# Swapping side chains on a nanobody against a RelE/ParE toxin

The target is a type II toxin-antitoxin system RelE/ParE family toxin from an unclassified Xenorhabdus.

Target sequence: MPSIIWLRSALHDVERIHRFWKQRDTAIASRAVSVIRQGVKLLLKHPQSGRPAEGFESEYCELLIDFGDSGFMILYRYDGKQVSIINVKHQRELGY

Starting nanobody, numbered sequentially along its chain: QVQLQESGGGLVQAGGSLRLSCAASGRGFSILSAGWFRQAPGTEREFVAAIIWRSGNTYYADSVKGRFTISIDKAKNTVYLQMNSLKPEDTAVYYCAAIVYTKPRGYVLYWGQGTQVTVSS

Predicted structure:
Amino acid sequence: MPSIIWLRSALHDVERIHRFWKQRDTAIASRAVSVIRQGVKLLLKHPQSGRPAEGFESEYCELLIDFGDSGFMILYRYDGKQVSIINVKHQRELGY
Amino acid sequence: QVQLQESGGGLVQAGGSLRLSCAASGRGFSILSAGWFRQAPGTEREFVAAIIWRSGNTYYADSVKGRFTISIDKAKNTVYLQMNSLKPEDTAVYYCAAIVYTKPRGYVLYWGQGTQVTVSS
Repeated sequence: MPSIIWLRSALHDVERIHRFWKQRDTAIASRAVSVIRQGVKLLLKHPQSGRPAEGFESEYCELLIDFGDSGFMILYRYDGKQVSIINVKHQRELGY
Repeated sequence: QVQLQESGGGLVQAGGSLRLSCAASGRGFSILSAGWFRQAPGTEREFVAAIIWRSGNTYYADSVKGRFTISIDKAKNTVYLQMNSLKPEDTAVYYCAAIVYTKPRGYVLYWGQGTQVTVSS
């Protein structure tokens, strides 16, 4: 079963998302982080469940995590042994 | 949009059994994988079990192996968690999660709203 690595960029992104939601509701902020962190564990069971990311090489994929009226796009790379989480953004943000 | 709805939670004595269900509903979707997670108060949500839709391959957290069984009904787009030999430490809100493919959104992970399981001693 593939291992999972969180790159520093993805950790910073999750912190940014947490700060964004904390301004609105601390419970929502905690839930947002939880659905992201724990959701990627399901990805480990089927790492090719994302679509190829536009503008990236073929091993780079995106998975959307649904979250109420918004969602989180996960940019990750799967090299056959390891899933590397590269960035996390709100669904409508531009670029990584 | 796809919605996941859990059911089957409740209060049960230690040593007892419960069966949770998670039904996926919506239009124009295919499920790739599904799983169960749980969260007790003051703790992080933790993985319990997962199943790959096409192959039927299953995965379990060590804490539930031999006691819990995940299964699916493909015709009903439903995933189940049979929980046997329940212990007080199994008390938690149980959440369903699924990765699905939909034409407008592509590959999407959805979470359910949760169902409470309480195991009394």

Every structure and binding effect here is computed, and none is measured.

## Round 1: Positions 32 and 99

Q: With leucine 32 to tyrosine in CDR1 and isoleucine 99 to tyrosine in CDR3, does the nanobody bind less well than the baseline, our starting design?

A: Yes, far less well, by prediction. Originally both residues rest against target Ser49, and Ile99 also reaches target Leu42 and Leu63. The variant has no reliable placement on the target. Two bulky rings may crowd this patch, though we cannot blame either alone.

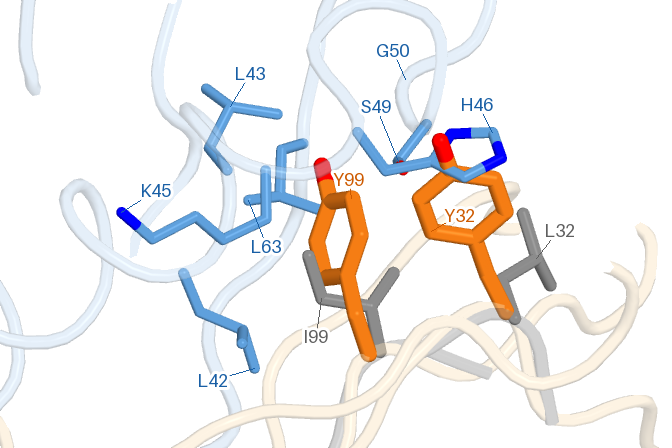
Leucine 32 to tyrosine and isoleucine 99 to tyrosine, overlaid on the earlier pose near target Leu42, Ser49 and Leu63, with old side chains gray, new ones orange and target residues blue. Throughout, dashed lines are the polar contacts of just the one model drawn; the text counts only contacts that most of the models share.

## Round 2: Positions 107 and 108

Q: Do tyrosine 107 to arginine and valine 108 to aspartate, both in CDR3, weaken binding?

A: Yes, the predicted loss is large. Tyr107 lies against target Ser49, Gly50 and Arg51, and its backbone hydrogen-bonds to target Leu64, which Val108 also touches. The variant finds no convincing pose. Repulsion is plausible, since the swaps put positive charge near target Arg51 and negative charge near target Asp66.

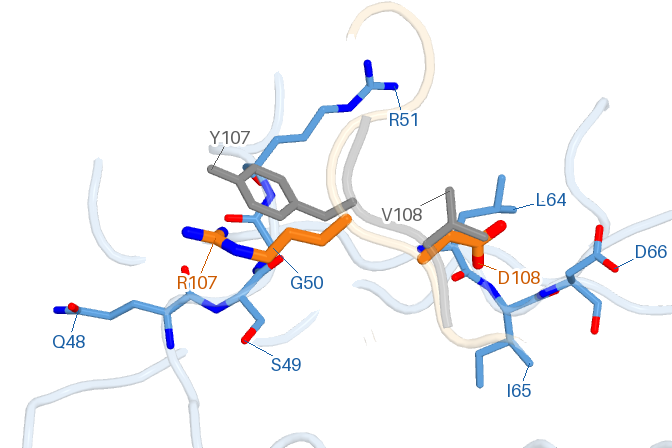
Tyrosine 107 to arginine and valine 108 to aspartate, overlaid on the earlier pose beside target Arg51, Leu64 and Asp66.

## Round 3: Position 99

Q: Does isoleucine 99 to histidine compromise binding relative to the baseline?

A: Yes, severely, in the model. Ile99 nestles against target Leu42, Ser49 and Leu63, while the histidine variant cannot be placed with confidence. With only one swap, the cause is isolated: a flat, polar ring appears to be a poor substitute for a branched hydrocarbon among these leucines.

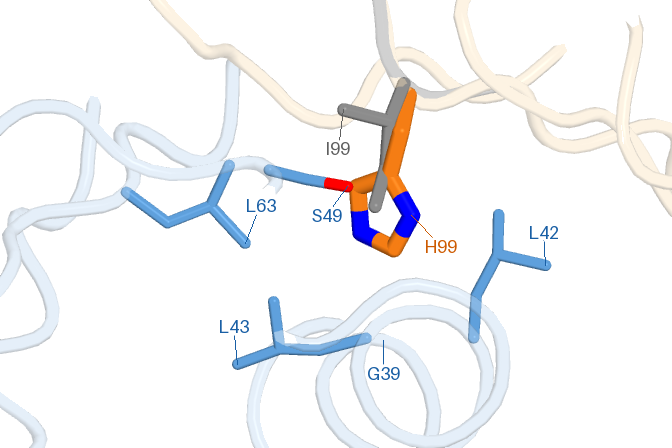
Isoleucine 99 to histidine, overlaid on the earlier pose among target Leu42, Ser49 and Leu63.

## Round 4: Positions 50 and 109

Q: Is the effect of alanine 50 to tryptophan in CDR2, with leucine 109 to glutamate in CDR3, positive, negative or null?

A: Strongly negative for predicted affinity. Ala50 touches target Lys45. Leu109 fits against target Gly39, Leu42, Leu63 and Ile65, while its backbone pairs with the target's strand at Leu64 and Asp66. No dependable pose emerges after the swaps. Burying a charge among those hydrophobic residues is probably costly, and the tryptophan may also lack room.

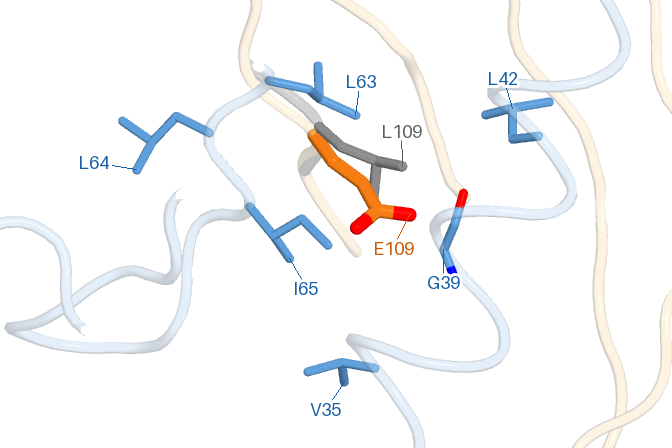
Leucine 109 to glutamate, overlaid on the earlier pose near target Gly39, Leu42, Leu63 and Ile65.

## Round 5: Positions 98 and 109

Q: If we change alanine 98 to tyrosine and leucine 109 to serine in CDR3, would you call the result a stronger or weaker binder?

A: Much weaker, as computed. Ala98 only grazes target Leu42, whereas Leu109 fills the hydrophobic space between the target's helix and strand. The variant's position is uncertain. Serine would likely leave that space unfilled and tyrosine could crowd its edge, but the pair hides which matters more.

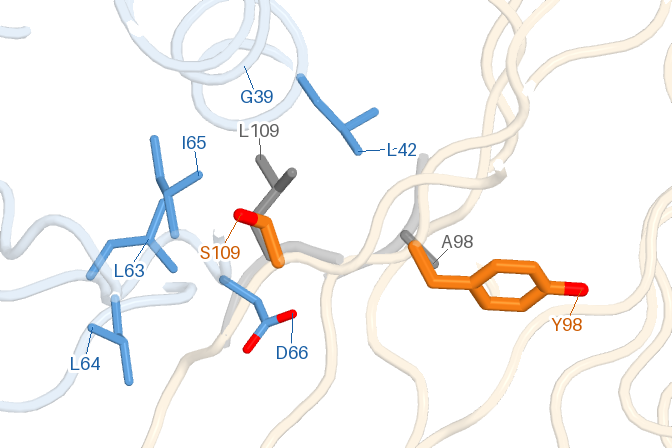
Alanine 98 to tyrosine and leucine 109 to serine, overlaid on the earlier pose near target Leu42, Leu63 and Ile65.

## Round 6: Positions 59 and 107

Q: With tyrosine 59 to tryptophan in CDR2 and tyrosine 107 to asparagine in CDR3, does the nanobody bind less well than the baseline?

A: No, it is predicted to bind better. Trp59 lies against target Lys45, as the tyrosine did. Asn107 gives up packing on target Gly50 and Arg51 but hydrogen-bonds to the backbone of target Ser49 and Gly50, and binder Val108 gains contact with target Asp66. A small amide seems suited to this exposed backbone, although the broader ring at 59 may contribute too. Both swaps enter the baseline.

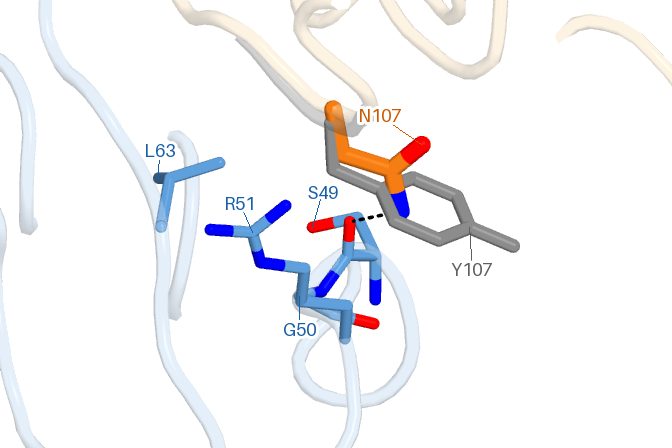
Tyrosine 107 to asparagine beside target Ser49, Gly50 and Arg51.

## Round 7: Positions 33 and 105

Q: Do serine 33 to tyrosine in CDR1 and arginine 105 to phenylalanine in CDR3 weaken binding?

A: Yes, sharply, according to the prediction. Ser33 sits against target His46, and Arg105 forms a salt bridge with target Asp66. The variant settles into no trustworthy pose. Phenylalanine cannot supply that charge pairing, and tyrosine may be too large for the serine's place; either could be responsible.

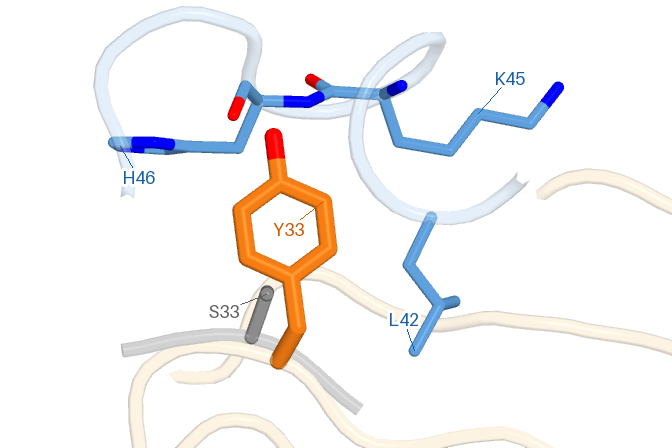
Serine 33 to tyrosine near target Leu42, Lys45 and His46.

## Round 8: Position 35

Q: Does glycine 35 to serine in CDR1 compromise binding relative to the baseline?

A: Yes, modelled binding suffers greatly. Gly35 merely brushes target Leu42, yet with serine there the complex cannot be reliably modelled. So faint a contact does not explain the loss. Perhaps there is no room for a side chain, or the nanobody needs glycine's backbone freedom here.

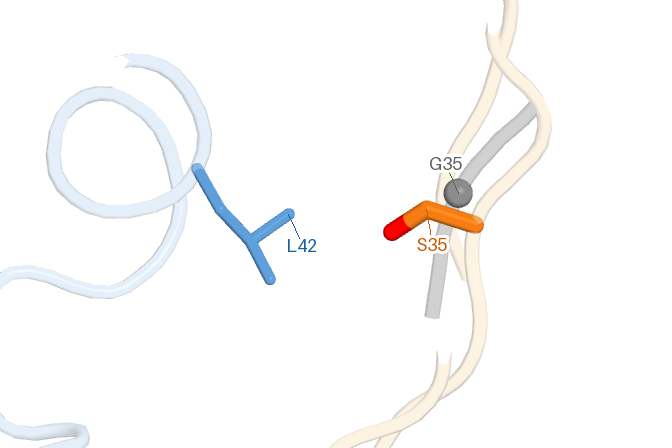
Glycine 35 to serine next to target Leu42.

## Round 9: Positions 107 and 108

Q: Is the effect of asparagine 107 to tyrosine with valine 108 to glycine positive, negative or null?

A: Negative, with a large drop in predicted affinity. In the baseline, Asn107 hydrogen-bonds to the target backbone and Val108 covers target Leu64 and Asp66; the variant has no clear pose. The starting design accommodates Tyr107, so suspicion falls on glycine, which removes packing and may loosen CDR3. This round does not isolate it, though.

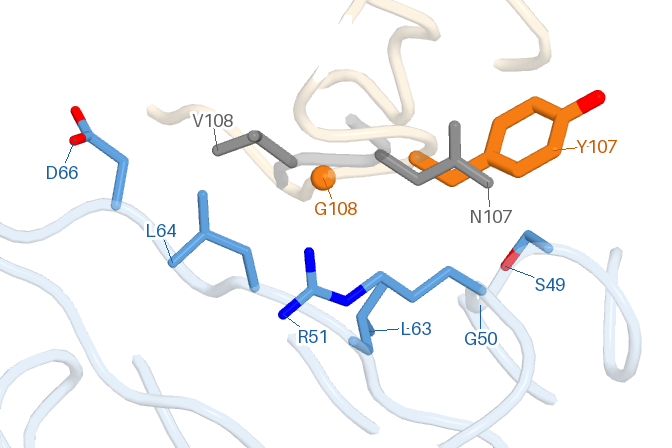
Asparagine 107 to tyrosine and valine 108 to glycine near target Ser49, Gly50, Leu64 and Asp66.

## Round 10: Position 99

Q: Would isoleucine 99 to threonine give a stronger or weaker binder?

A: A far weaker one is predicted. Thr99 keeps the contact with target Ser49 but loses those with target Leu42 and Leu63. Threonine branches like isoleucine but is shorter and polar, which suggests that this site needs hydrophobic reach as well as shape.

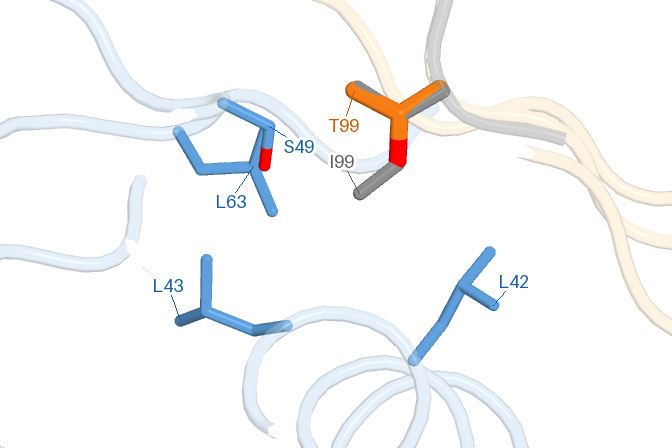
Isoleucine 99 to threonine among target Leu42, Ser49 and Leu63.

## Round 11: Positions 52 and 108

Q: With isoleucine 52 to alanine in CDR2 and valine 108 to isoleucine in CDR3, does the nanobody bind less well than the baseline?

A: Yes, much less well in the computation. Ile52 presses against target His46, which alanine scarcely reaches. Ile108 keeps target Leu64 but loses Asp66, and the binder's framework Phe37 no longer packs against target Leu42. Thinner packing at several places may explain the drop.

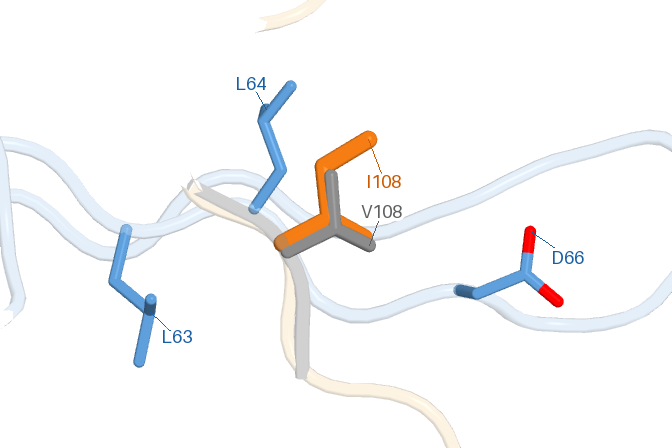
Valine 108 to isoleucine beside target Leu63, Leu64 and Asp66.

## Round 12: Positions 50 and 105

Q: Do alanine 50 to valine and arginine 105 to tryptophan weaken binding?

A: Yes, the expected weakening is large. Val50 keeps target Lys45 and adds Leu42, but Trp105 trades the salt bridge to target Asp66 for a glancing touch on Arg51. Binder Leu32 and Ser33 also lose their contacts, and Asn107 loses its backbone bond to target Leu64. Such scattered losses suggest that the whole nanobody sits differently.

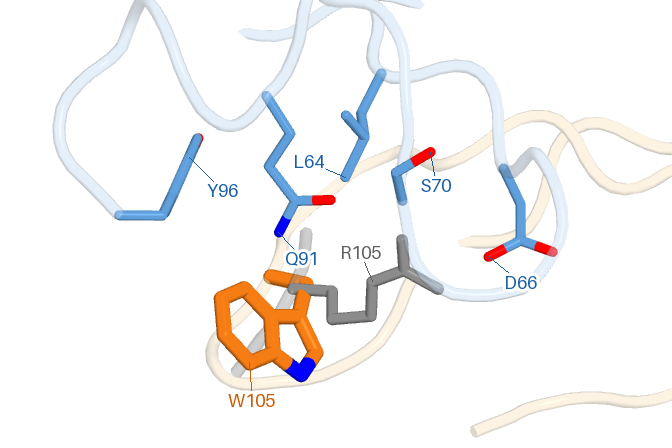
Arginine 105 to tryptophan near target Leu64, Asp66, Ser70 and Gln91.

## Round 13: Positions 32 and 33

Q: Do leucine 32 to aspartate and serine 33 to isoleucine, both in CDR1, compromise binding relative to the baseline?

A: No, they are a predicted improvement. Where Leu32 simply touches target Ser49, Asp32 hydrogen-bonds to both Ser49 and His46. Position 33 moves from target His46 to pack against Leu42 and Lys45. Binder Ile99 shifts from target Leu42 to Leu43, Ala50 loses target Lys45, and Asn107 loses its bond to target Gly50. The net gain plausibly comes from matching polar with polar and hydrophobic with hydrophobic. Both swaps are carried forward.

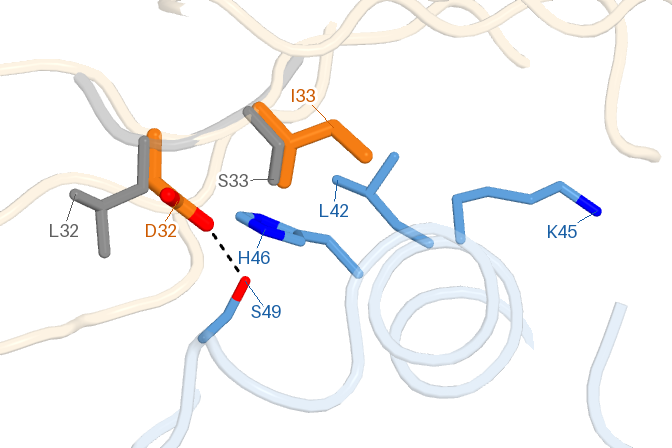
Leucine 32 to aspartate and serine 33 to isoleucine beside target Leu42, Lys45, His46 and Ser49.

## Round 14: Position 102

Q: Is the effect of threonine 102 to serine in CDR3 positive, negative or null?

A: Positive, for computed affinity. Neither residue makes lasting contact with the target, so the contacts offer no explanation. An effect on the loop's shape is possible. Ser102 joins the baseline.

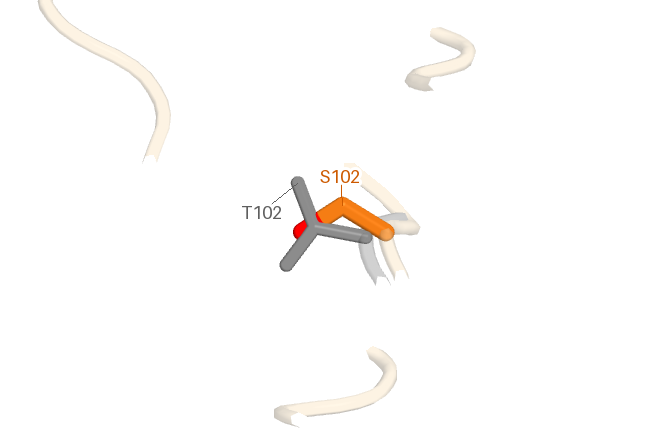
Threonine 102 to serine, with no target residue close enough to be drawn.

## Round 15: Position 33

Q: Would isoleucine 33 to alanine give a stronger or weaker binder?

A: Weaker, the model says. Ala33 gives up target Leu42 and Lys45 and touches His46, as serine once did. Binder Ile52 gains target Lys45, and Ile99 returns from target Leu43 to Leu42. Notice also that binder Asp32 loses its hydrogen bonds to target His46 and Ser49. Ile33 therefore seems both to pack and to hold its neighbor in position.

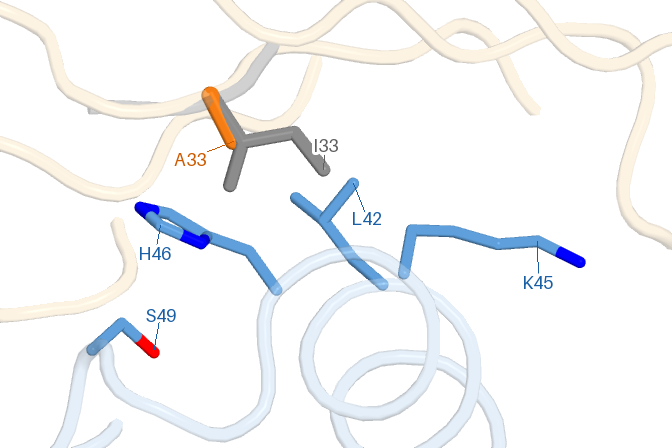
Isoleucine 33 to alanine near target Leu42, Lys45, His46 and Ser49.

## Round 16: Position 99

Q: With isoleucine 99 to asparagine, does the nanobody bind less well than the baseline?

A: Yes, it is expected to bind far less well. Ile99 now contacts target Leu43, Ser49 and Leu63, and the asparagine variant has no credible pose. Asparagine is similar in size but polar, which supports the idea that this site needs a hydrocarbon side chain.

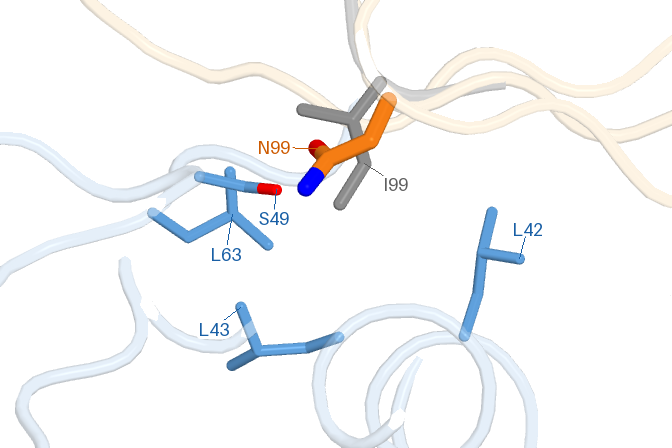
Isoleucine 99 to asparagine, overlaid on the earlier pose among target Leu43, Ser49 and Leu63.

## Round 17: Positions 34 and 98

Q: Do alanine 34 to leucine in CDR1 and alanine 98 to glutamate in CDR3 weaken binding?

A: Yes, predicted binding falls steeply. Both alanines just skim target Leu42, and the variant cannot be positioned reliably. Light contact need not mean spare room: larger residues may disturb the nanobody's own packing, and glutamate brings charge toward a hydrophobic patch.

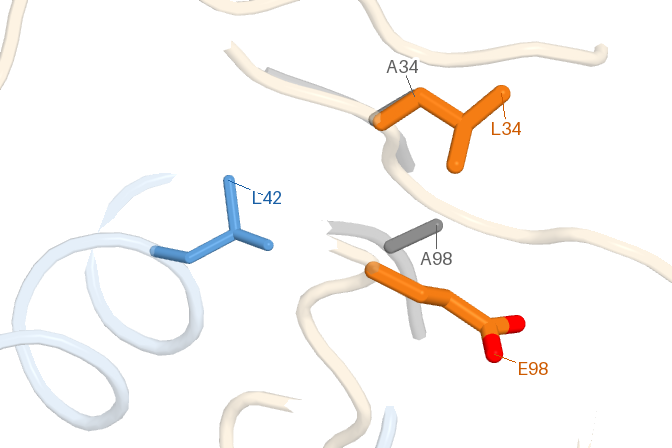
Alanine 34 to leucine and alanine 98 to glutamate, overlaid on the earlier pose near target Leu42.

## Round 18: Positions 59 and 108

Q: Do tryptophan 59 to phenylalanine and valine 108 to isoleucine compromise binding relative to the baseline?

A: No, the variant roughly matches it in the prediction. Phe59 still rests on target Lys45, and Ile108 on target Leu64 and Asp66. Binder Arg105 loses its salt bridge to Asp66, so that pairing may be dispensable. Tolerance of Ile108 also points toward Ala52 as the problem in round 11, though the backgrounds differ. The baseline keeps Trp59 and Val108.

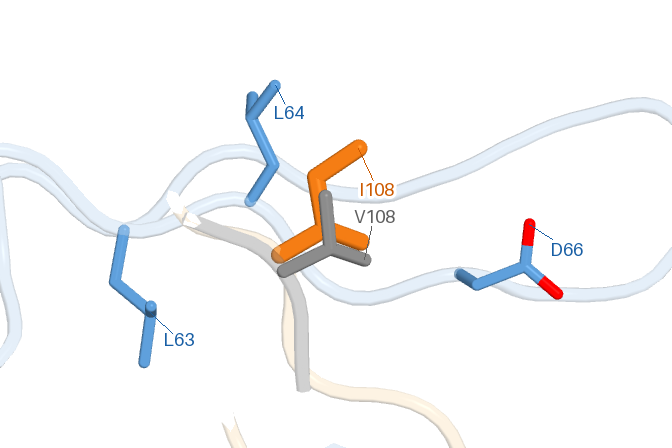
Valine 108 to isoleucine alongside target Leu63, Leu64 and Asp66.

## Round 19: Positions 32 and 110

Q: Is the effect of aspartate 32 to tyrosine in CDR1, with tyrosine 110 to aspartate in CDR3, positive, negative or null?

A: Heavily negative for modelled affinity. Asp32 hydrogen-bonds to target His46 and Ser49, and Tyr110 lies against target Asp66. No well-defined complex results from the swaps. Tyrosine probably cannot reproduce those bonds, and Asp110 would face a like charge; either could do the damage.

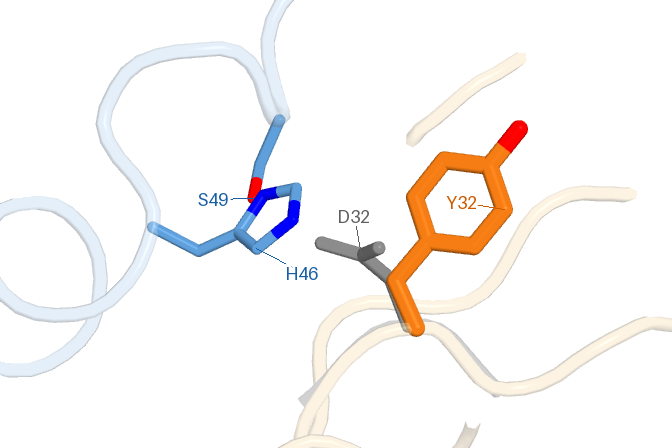
Aspartate 32 to tyrosine, overlaid on the earlier pose beside target His46 and Ser49.

## What this target wants from a binder

The best design is the round 14 baseline: QVQLQESGGGLVQAGGSLRLSCAASGRGFSIDIAGWFRQAPGTEREFVAAIIWRSGNTWYADSVKGRFTISIDKAKNTVYLQMNSLKPEDTAVYYCAAIVYSKPRGNVLYWGQGTQVTVSS

It differs from the start at Asp32, Ile33, Trp59, Ser102 and Asn107. Its interface is confidently modelled, and it is predicted to bind far better.

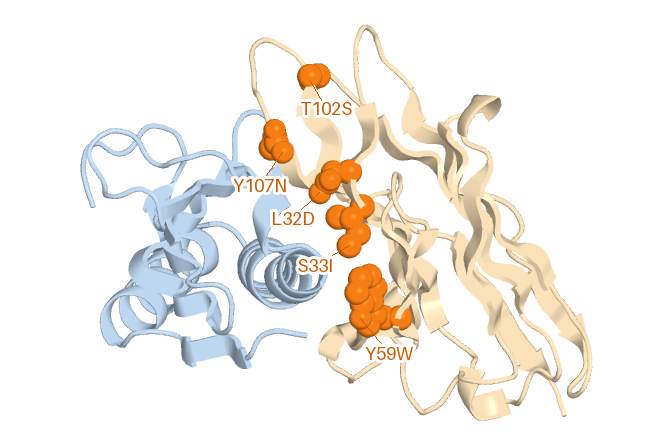
The whole final complex, with the target pale blue, the binder pale orange and side chains that differ from the start as orange spheres.

The predictions favor aliphatic side chains over the target's hydrophobic patch of Leu42, Leu43, Leu63 and Ile65, supplied by binder Ile33, Ile99 and Leu109. The evidence is firmest at 99, where histidine, threonine and asparagine each cause a large predicted loss. Leu109 also pairs its backbone with the target's strand, beside a valine or isoleucine at 108.

Around that patch, they favor compact hydrogen-bonding groups: binder Asp32 for target His46 and Ser49, and Asn107 for the Ser49 backbone. They also favor an aromatic ring at 59 against target Lys45, Ile52 against target His46 and, for unclear reasons, serine at 102. Binder Arg105 and Tyr110 meet target Asp66. Framework Phe37, Glu44, Arg45, Phe47 and Trp111 line the target's helix, but no swap tests them.

The predictions disfavor polar residues at 99 and serine in place of Gly35. On the weaker evidence of paired swaps, they also argue against polar residues at 109, added bulk at 34, 50 and 98, aromatic rings at 32, 33 and 105, and negative charge near target Asp66.